# Designing an antibody Fv against a Trichoplax GSKIP domain-containing protein

The target is a GSKIP domain-containing protein from Trichoplax: MDASESGDIRQEALAIMKEIAFSVKDIHAAKSLPWLFEICYINVITQEGKNYCIEVTASGWRIVGYENNKIDADNPSDYYETLYSLLDNYSPLYRESFGQAVIAKLNKFKETDPQ

The starting Fv, with heavy (HC) and light (LC) chains each numbered sequentially: VH: QVQLQESGPGLVKPSETLSLTCTVSGGSTDSYLYLRGWIRQPPGKGLEWIGSIYNKEHTRYNPSLKSRVTISVDTSKNQFSLKMNSMTAADTAVYYCARIRKTAEVDPFGLPYIKEVYWGQGTLVTVSS VL: QSALTQPPSVSGAPGQRVAISCTGSSAILGSWDGVHWYQQLPRTAPKLLIYGNSKRPSGVPDRFSGSQSGTSASLVITGLQPEDEADYFCQSDDSRKKISVFGTGTKVTVL

The predicted pose of the binder on its target:
């Protein structure tokens, strides 16, 4: 899902939130913040219990706040090309959970497609 | 109660630059909540979207006007502005400012809610010699 | 030259039903914001009447309803009242072109 083709960043954000939901404590659209076709916000609570408010644009993904629905304009993170790489950097337990999901998928391939 | 008011000259000479300011009174001053826009309406005609800005940086402009339009925000005064270069008689219109809060609240069809929409009363700008 | 086309006028007697169409491409009318409708009374600013195809803001009577399907959206006014005499505009976004578009407008006359 390439938001640049549709021009609607919200489509990409929703898809990625669904994909990674198992690896975080909570993830949802930042309901009190803007939800526009070129910029939107999501809230993540990592398995460590850390809150991040994340801005999504064509420039990438970045942390813009450290509480749900709240922007801290003085302390944004660098831009990340993907939410995965952002969470890899900020949540060791996300990284572990992703690794466990990869292992589970590989074991399923062994059961159904012995290569 | 939130109110928006346009201010600026009512008469502009051809080739000059129009400068309008929208002043917002009441409500939140948080720049991260709102999409701010400018719309115009030539006398007896329909509405034409000029452009919008989110959070001082994220601008959209009507492609037919883009080369001569700038929208900016001054959060310290709770104001936002329109500049339009190279005015002609065709630019004579009532100019409206608007402020919109559009959020990601859930609905059954996945469409966002509009929590707030406020328009100014409009200001007539005439382009004449 | 608007990408959203409306009839120039419609009319009805008090108590009757009128409908206003808004036609355009499915890309614009099917946007993730949906179609919005504005009412503009004489010499006043537009007022949001319907948003997201069918949602009514607080304070808008339920005799106003909206819908969208394919390349068309519709605003329906039932129980037409004299104060409904106004201009009505649809609006939607084109996220690929990064623009917002107003319809051509419809004058409602109450007979």
């Amino acid at each position: 899902m390439d938001a640049s083709e549709s021009g609607d960043i919200r489509q990409e954000a929703l898809a990625i939130m669904k994909e990674i939901a198992f690896s975080v404590k909570d993830i949802h659209a930042a309901k009190s913040l803007p939800w526009l076709f070129e910029i939107c916000y999501i809230n993540v609570i990592t398995q460590e219990g850390k809150n991040y408010c994340i801005e999504v644009t064509a420039s990438g993904w970045r942390i813009v706040g450290y509480e749900n629905n709240k922007i801290d304009a003085d302390n944004p993170s660098d831009y990340y090309e993907t939410l995965y790489s952002l969470l890899d950097n900020y949540s060791p337990l996300y990284r572990e959970s992703f690794g466990q999901a990869v292992i589970a998928k590989l074991n399923k391939f062994k059961e159904t497609d012995p290569q | 109660q939130v109110q928006l008011q346009e201010s600026g000259p009512g008469l502009v000479k051809p080739s000059e630059t129009l400068s309008l300011t929208c002043t917002v009174s009441g409500g939140s001053t948080d720049s991260y909540l709102y999409l701010r826009g400018w719309i115009r309406q030539p006398p007896g005609k329909g509405l034409e979207w000029i452009g919008s800005i989110y959070n001082k940086e994220h601008t959209r402009y009507n492609p037919s006007l883009k080369s001569r339009v700038t929208i900016s925000v001054d959060t310290s005064k709770n104001q936002f502005s329109l500049k339009m270069n190279s005015m002609t008689a065709a630019d004579t219109a009532v100019y409206y400012c608007a402020r919109i809060r559009k959020t990601a609240e859930v609905d059954p069809f996945g469409l966002p809610y509009i929590k707030e929409v406020y328009w100014g009363q409009g200001t007539l700008v005439t382009v004449s010699s | 030259q608007s990408a959203l086309t409306q009839p120039p006028s419609v009319s009805g007697a008090p108590g009757q039903r009128v409908a206003i169409s808004c036609t355009g491409s499915s890309a614009i009318l099917g946007s993730w914001d949906g179609v919005h409708w504005y009412q503009q009374l004489p010499r006043t600013a537009p007022k949001l009447l319907i948003y997201g195809n069918s949602k009514r803001p607080s304070g808008v009577p339920d005799r106003f309803s909206g819908s969208q399907s394919g390349t068309s959206a519709s605003l329906v006014i039932t129980g037409l009242q004299p104060e409904d005499e106004a201009d009505y505009f649809c609006q939607s976004d084109d996220s690929r072109k990064k623009i917002s578009v107003f319809g051509t407008g419809t004058k409602v006359t109450v007979l």

All structures and effects described here are computed predictions, plausible but not verified by measurement.

## The HC contacts around target Leu36

The complex formed by the target and the binder bearing HC leucine 35 to histidine and HC tyrosine 54 to aspartate is predicted to be far looser than with the starting design. That design remains the template, meaning the best so far, on which each mutant is built. There, HC Leu35 rests against target Leu36, while HC Tyr54 covers target Pro34, Leu36, Ile39 and Tyr41 and hydrogen bonds to Tyr41. The mutant cannot be placed reliably, so its contacts are unknown, but polar replacements probably suit this greasy patch poorly.

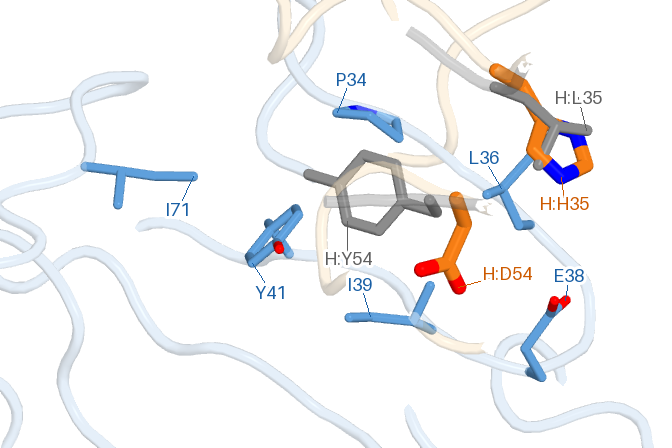
HC tyrosine 54 to aspartate and leucine 35 to histidine are overlaid on the earlier pose, with old side chains gray, new ones orange, and target residues including Leu36 and Tyr41 blue. In every panel, a dashed line is a polar contact in that particular model; the text counts only contacts that most of the models share.

For this binder, HC tyrosine 54 to aspartate with LC serine 95 to aspartate is predicted to hinder binding severely. LC Ser95 normally lies against target Phe37, so both mutations bring charge to hydrophobic contacts, where shedding water is costly. Again no dependable binding mode emerges. HC Asp54 is the common suspect, although it is never tested alone.

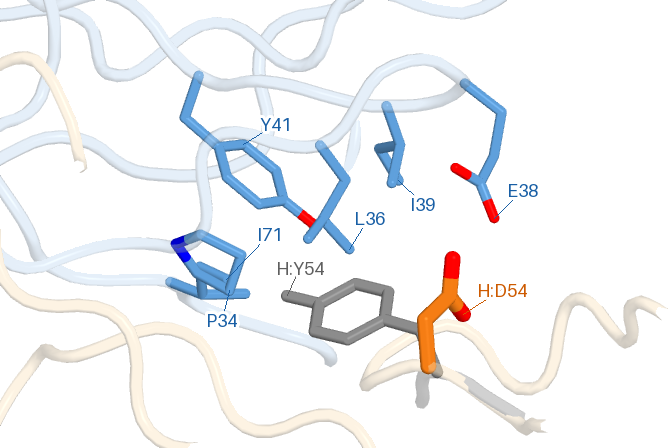
HC tyrosine 54 to aspartate is overlaid on the earlier pose beside target Pro34, Leu36, Ile39 and Tyr41.

## CDR-H3 and target Trp35

The predicted affinity of the mutant with HC lysine 102 to glutamine and HC valine 106 to threonine, set against the template, comes out ahead. HC Gln102 keeps the lysine's backbone-to-backbone hydrogen bond with target Trp35 and its contact with target Leu36, and adds a hydrogen bond to the Trp35 backbone. HC Thr106 only grazes target Lys31, where the valine sat snugly. The added bond is a plausible cause, though the mutations are not separated here. Both enter the template.

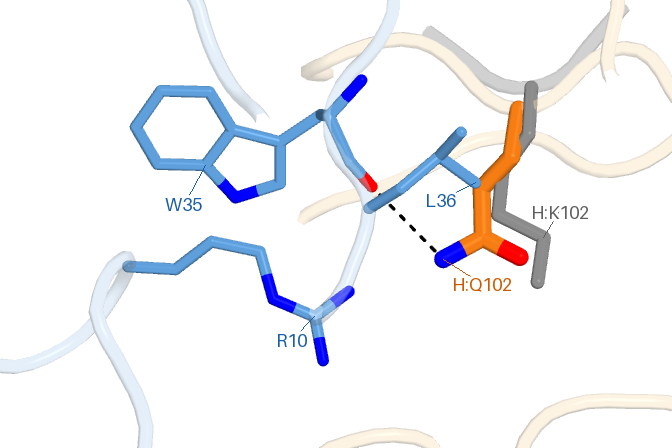
HC lysine 102 to glutamine is shown with target Arg10, Trp35 and Leu36.

## Along the target loop from Pro34 to Ile39

Introduced into this binder, HC leucine 35 to proline with HC tyrosine 54 to lysine is a large predicted setback for binding. The template's leucine meets target Leu36, and its tyrosine meets target Pro34, Ile39 and Tyr41. With no trustworthy pose for the mutant, I can only infer that proline strains the backbone or that lysine's charge clashes with the nonpolar surface.

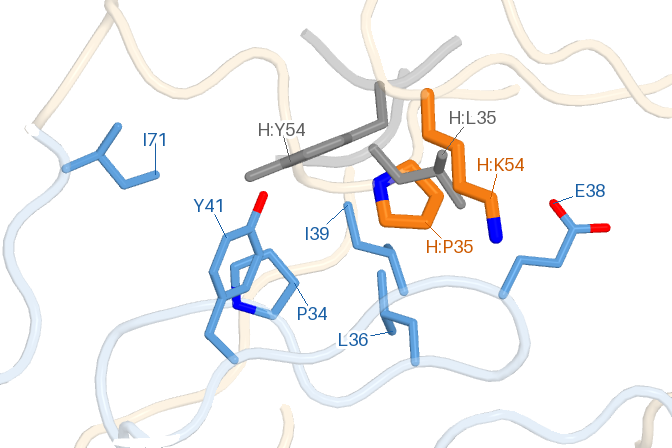
HC tyrosine 54 to lysine and leucine 35 to proline appear near target Pro34, Leu36, Ile39 and Tyr41.

Let's talk about HC tyrosine 54 to phenylalanine with LC serine 95 to glycine. The pair leaves predicted binding about the same, so the template stays. HC Phe54 loses the hydrogen bond to target Tyr41 but lies across target Pro34, Leu36 and Ile39, while LC Gly95 hardly reaches target Phe37. This suggests that the ring at HC 54 matters more than its hydroxyl.

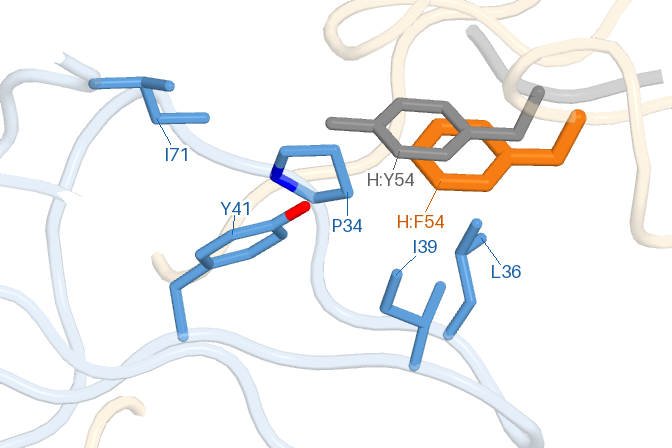
HC tyrosine 54 to phenylalanine is shown with target Pro34, Leu36, Ile39 and Tyr41.

With HC glutamine 102 to lysine and LC serine 95 to tyrosine, the complex is expected to be about as tight as the template's, and neither mutation is kept. The reversion gives up the extra bond to target Trp35. Meanwhile, LC Tyr95 reaches target Gly7 as well as Phe37, and HC Thr103 picks up target Lys31. These gains may offset the loss, or the glutamine may matter less than it first seems.

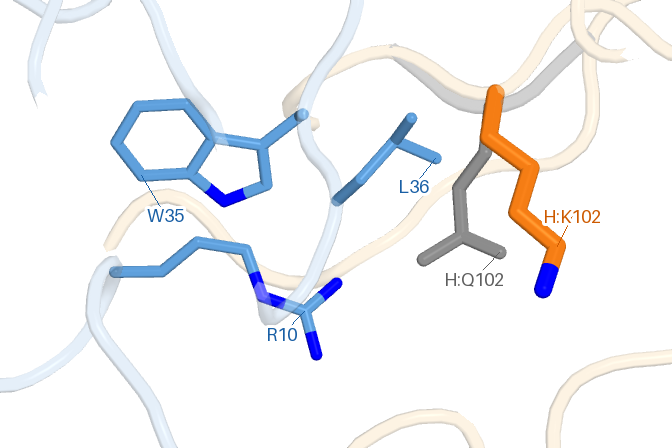
HC glutamine 102 to lysine appears beside target Arg10, Trp35 and Leu36.

## CDR-H1 and CDR-L1

For this binder, HC leucine 33 to proline with LC aspartate 33 to glycine greatly hinders modelled binding. The proline settles against target Leu33 and Pro34, which the leucine only brushes. HC Tyr32 trades target Ile71 for Ser32 and Leu33, and HC Tyr113 gains target Trp35. LC Gly33, however, forfeits the salt bridge to target Arg10. Losing that charge pair is a reasonable explanation, but proline may also distort CDR-H1.

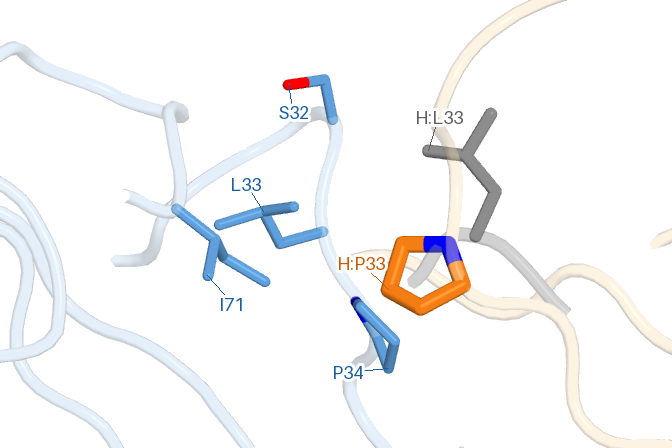
HC leucine 33 to proline is shown with target Ser32, Leu33, Pro34 and Ile71.

The computed affinity of the mutant with HC tyrosine 32 to isoleucine and HC leucine 35 to isoleucine comes out far behind the template's. HC 32 still touches target Ile71, HC 35 still touches target Leu36, and LC Asp93 gains target Phe37, so the contacts do not explain the drop. Isoleucine branches close to the backbone and may fit one of these sites badly.

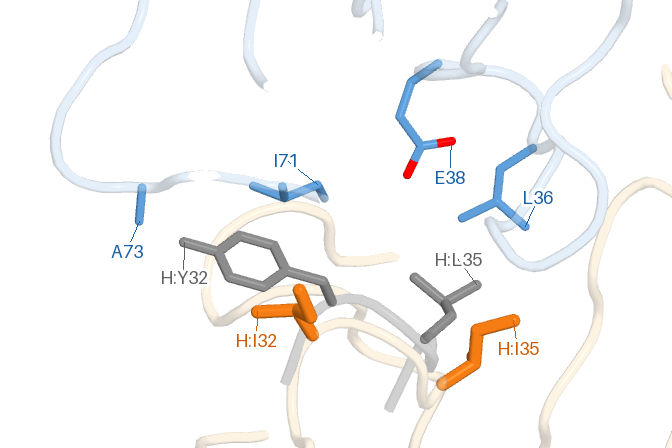
HC tyrosine 32 to isoleucine and leucine 35 to isoleucine appear with target Leu36, Glu38, Ile71 and Ala73.

## CDR-L3, target Phe37 and their surroundings

Introduced together, HC leucine 33 to glutamate and LC serine 95 to tyrosine are a neutral change for predicted binding, and the template stands. HC Glu33, like the leucine, merely skims the target. LC Tyr95 keeps target Phe37, adds Ser6 and Asp8, and hydrogen bonds to Arg10. Once again, a mutant with this tyrosine makes extra contacts without a net gain.

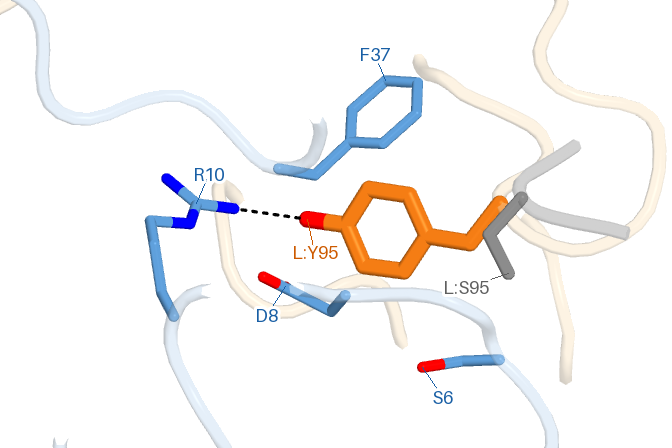
LC serine 95 to tyrosine is shown with target Ser6, Asp8, Arg10 and Phe37.

Now take HC phenylalanine 109 to aspartate with LC lysine 98 to arginine. The pair is predicted to help binding, and both join the template. HC Phe109 has no consistent target contact, and the aspartate only brushes target Leu14. LC Arg98 leans on target Phe37 as the lysine did. The clearest change is next to HC 109, where the backbone of HC Gly110 now hydrogen bonds to target Trp35, perhaps because CDR-H3 settles differently.

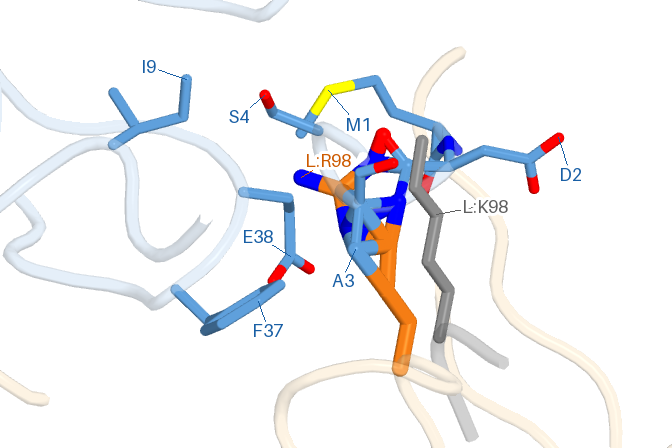
LC lysine 98 to arginine appears with target Phe37, Glu38 and residues near the N-terminus.

The complex bearing HC tyrosine 54 to glycine and LC serine 95 to valine is predicted to be looser than the template's. Glycine abandons the tyrosine's hydrophobic patch, and the hydrogen bonds from HC Arg101 to target Ser32 and HC Gly110 to target Trp35 disappear. LC Val95 adds target Gly7 and Asp8 to its Phe37 contact, HC Asn55 bonds to target Glu55, and HC Glu57 pairs with target Arg62. Such gains apparently cannot make up the losses.

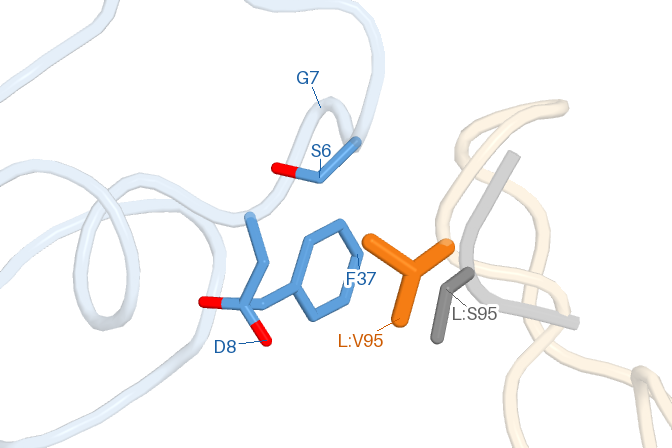
LC serine 95 to valine is shown with target Ser6, Gly7, Asp8 and Phe37.

For this binder, LC tryptophan 32 to leucine with LC aspartate 93 to leucine helps predicted binding, and both are carried forward. LC Leu32 lets go of target Asp8 but still covers Arg10, Gln11 and Leu14 on the target helix. LC Leu93 nestles against target Phe37, whereas the aspartate had no lasting contact. HC Arg60 also gains that ring, and HC Thr103 gains target Leu33. Better burial of Phe37 is an attractive explanation, though either mutation could be responsible.

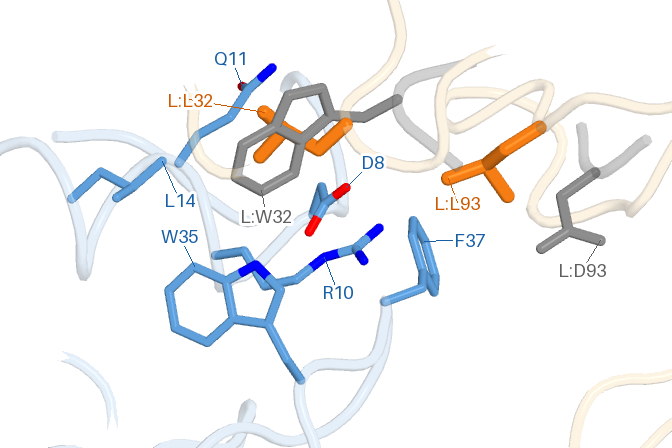
LC tryptophan 32 to leucine and aspartate 93 to leucine appear with target Arg10, Gln11, Leu14 and Phe37.

## Near target Glu38, Lys31 and Ile71

The modelled affinity of the mutant with HC serine 52 to lysine and HC alanine 104 to threonine falls far behind the template's. HC Lys52 engages target Glu38 no better than the serine, and HC 104 moves from target Trp35 to Lys31. The binder shifts, and despite some new contacts, HC Tyr54 loses target Leu36 while HC Arg60 loses target Phe37 and its salt bridge to Glu38. The larger side chains may not fit the original arrangement.

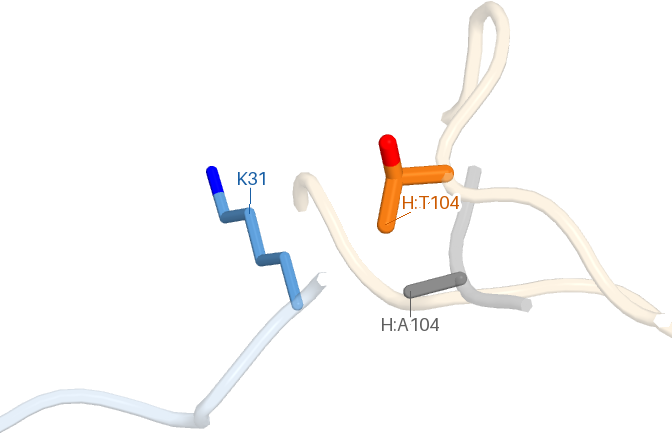
HC alanine 104 to threonine is shown by target Lys31, with the old binder overlaid on the new pose.

Introduced into this binder, HC tyrosine 32 to arginine with LC arginine 98 to serine is predicted to be neutral for binding, and neither is adopted. HC Arg32 retains the contact with target Ile71, and LC Ser98 retains target Phe37. Both sites seem to accept quite different side chains, which hints that LC Arg98 is not the main source of the earlier gain.

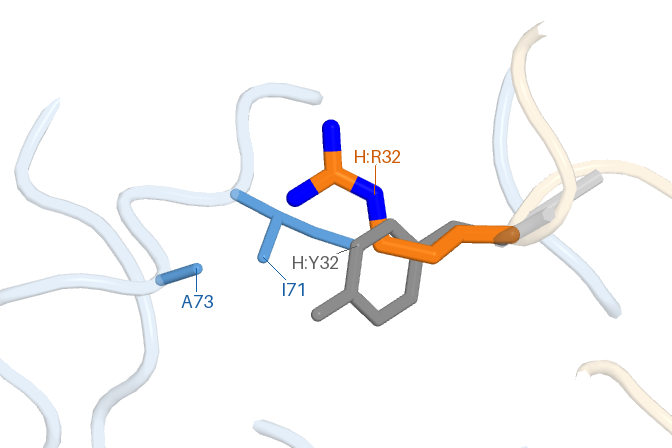
HC tyrosine 32 to arginine appears with target Ile71 and Ala73.

## What the target wants across the interface

The best design is predicted to bind far better than the start. It carries HC Gln102, Thr106 and Asp109 with LC Leu32, Leu93 and Arg98.

Its sequence is: VH: QVQLQESGPGLVKPSETLSLTCTVSGGSTDSYLYLRGWIRQPPGKGLEWIGSIYNKEHTRYNPSLKSRVTISVDTSKNQFSLKMNSMTAADTAVYYCARIRQTAETDPDGLPYIKEVYWGQGTLVTVSS VL: QSALTQPPSVSGAPGQRVAISCTGSSAILGSLDGVHWYQQLPRTAPKLLIYGNSKRPSGVPDRFSGSQSGTSASLVITGLQPEDEADYFCQSLDSRKRISVFGTGTKVTVL

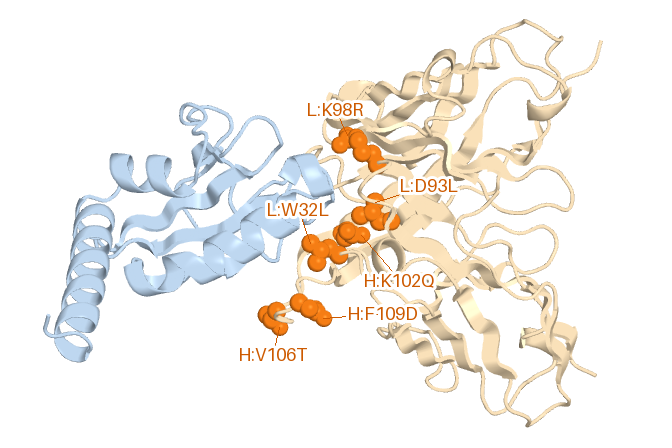
The whole final complex has the target in pale blue, the binder in pale orange, and side chains that differ from the start as orange spheres.

The predictions favor nonpolar cover for the target's Pro34 to Ile39 loop: an aromatic ring at HC 54, leucine at HC 35, and leucine at LC 93, which joins HC Arg60 around target Phe37. They also favor hydrogen bonds to target Trp35 from HC Gln102 and the HC Gly110 backbone. On the target helix, leucine suffices at LC 32, alongside LC Asp33 paired with target Arg10.

LC 95 and LC 98 look tolerant. The predictions argue against charge or glycine at HC 54, proline at HC 33 or 35, isoleucines at HC 32 and 35 together, added bulk at HC 52 and 104 together, and loss of the LC Asp33 salt bridge. Because the mutations come in pairs, each single-position preference remains an inference.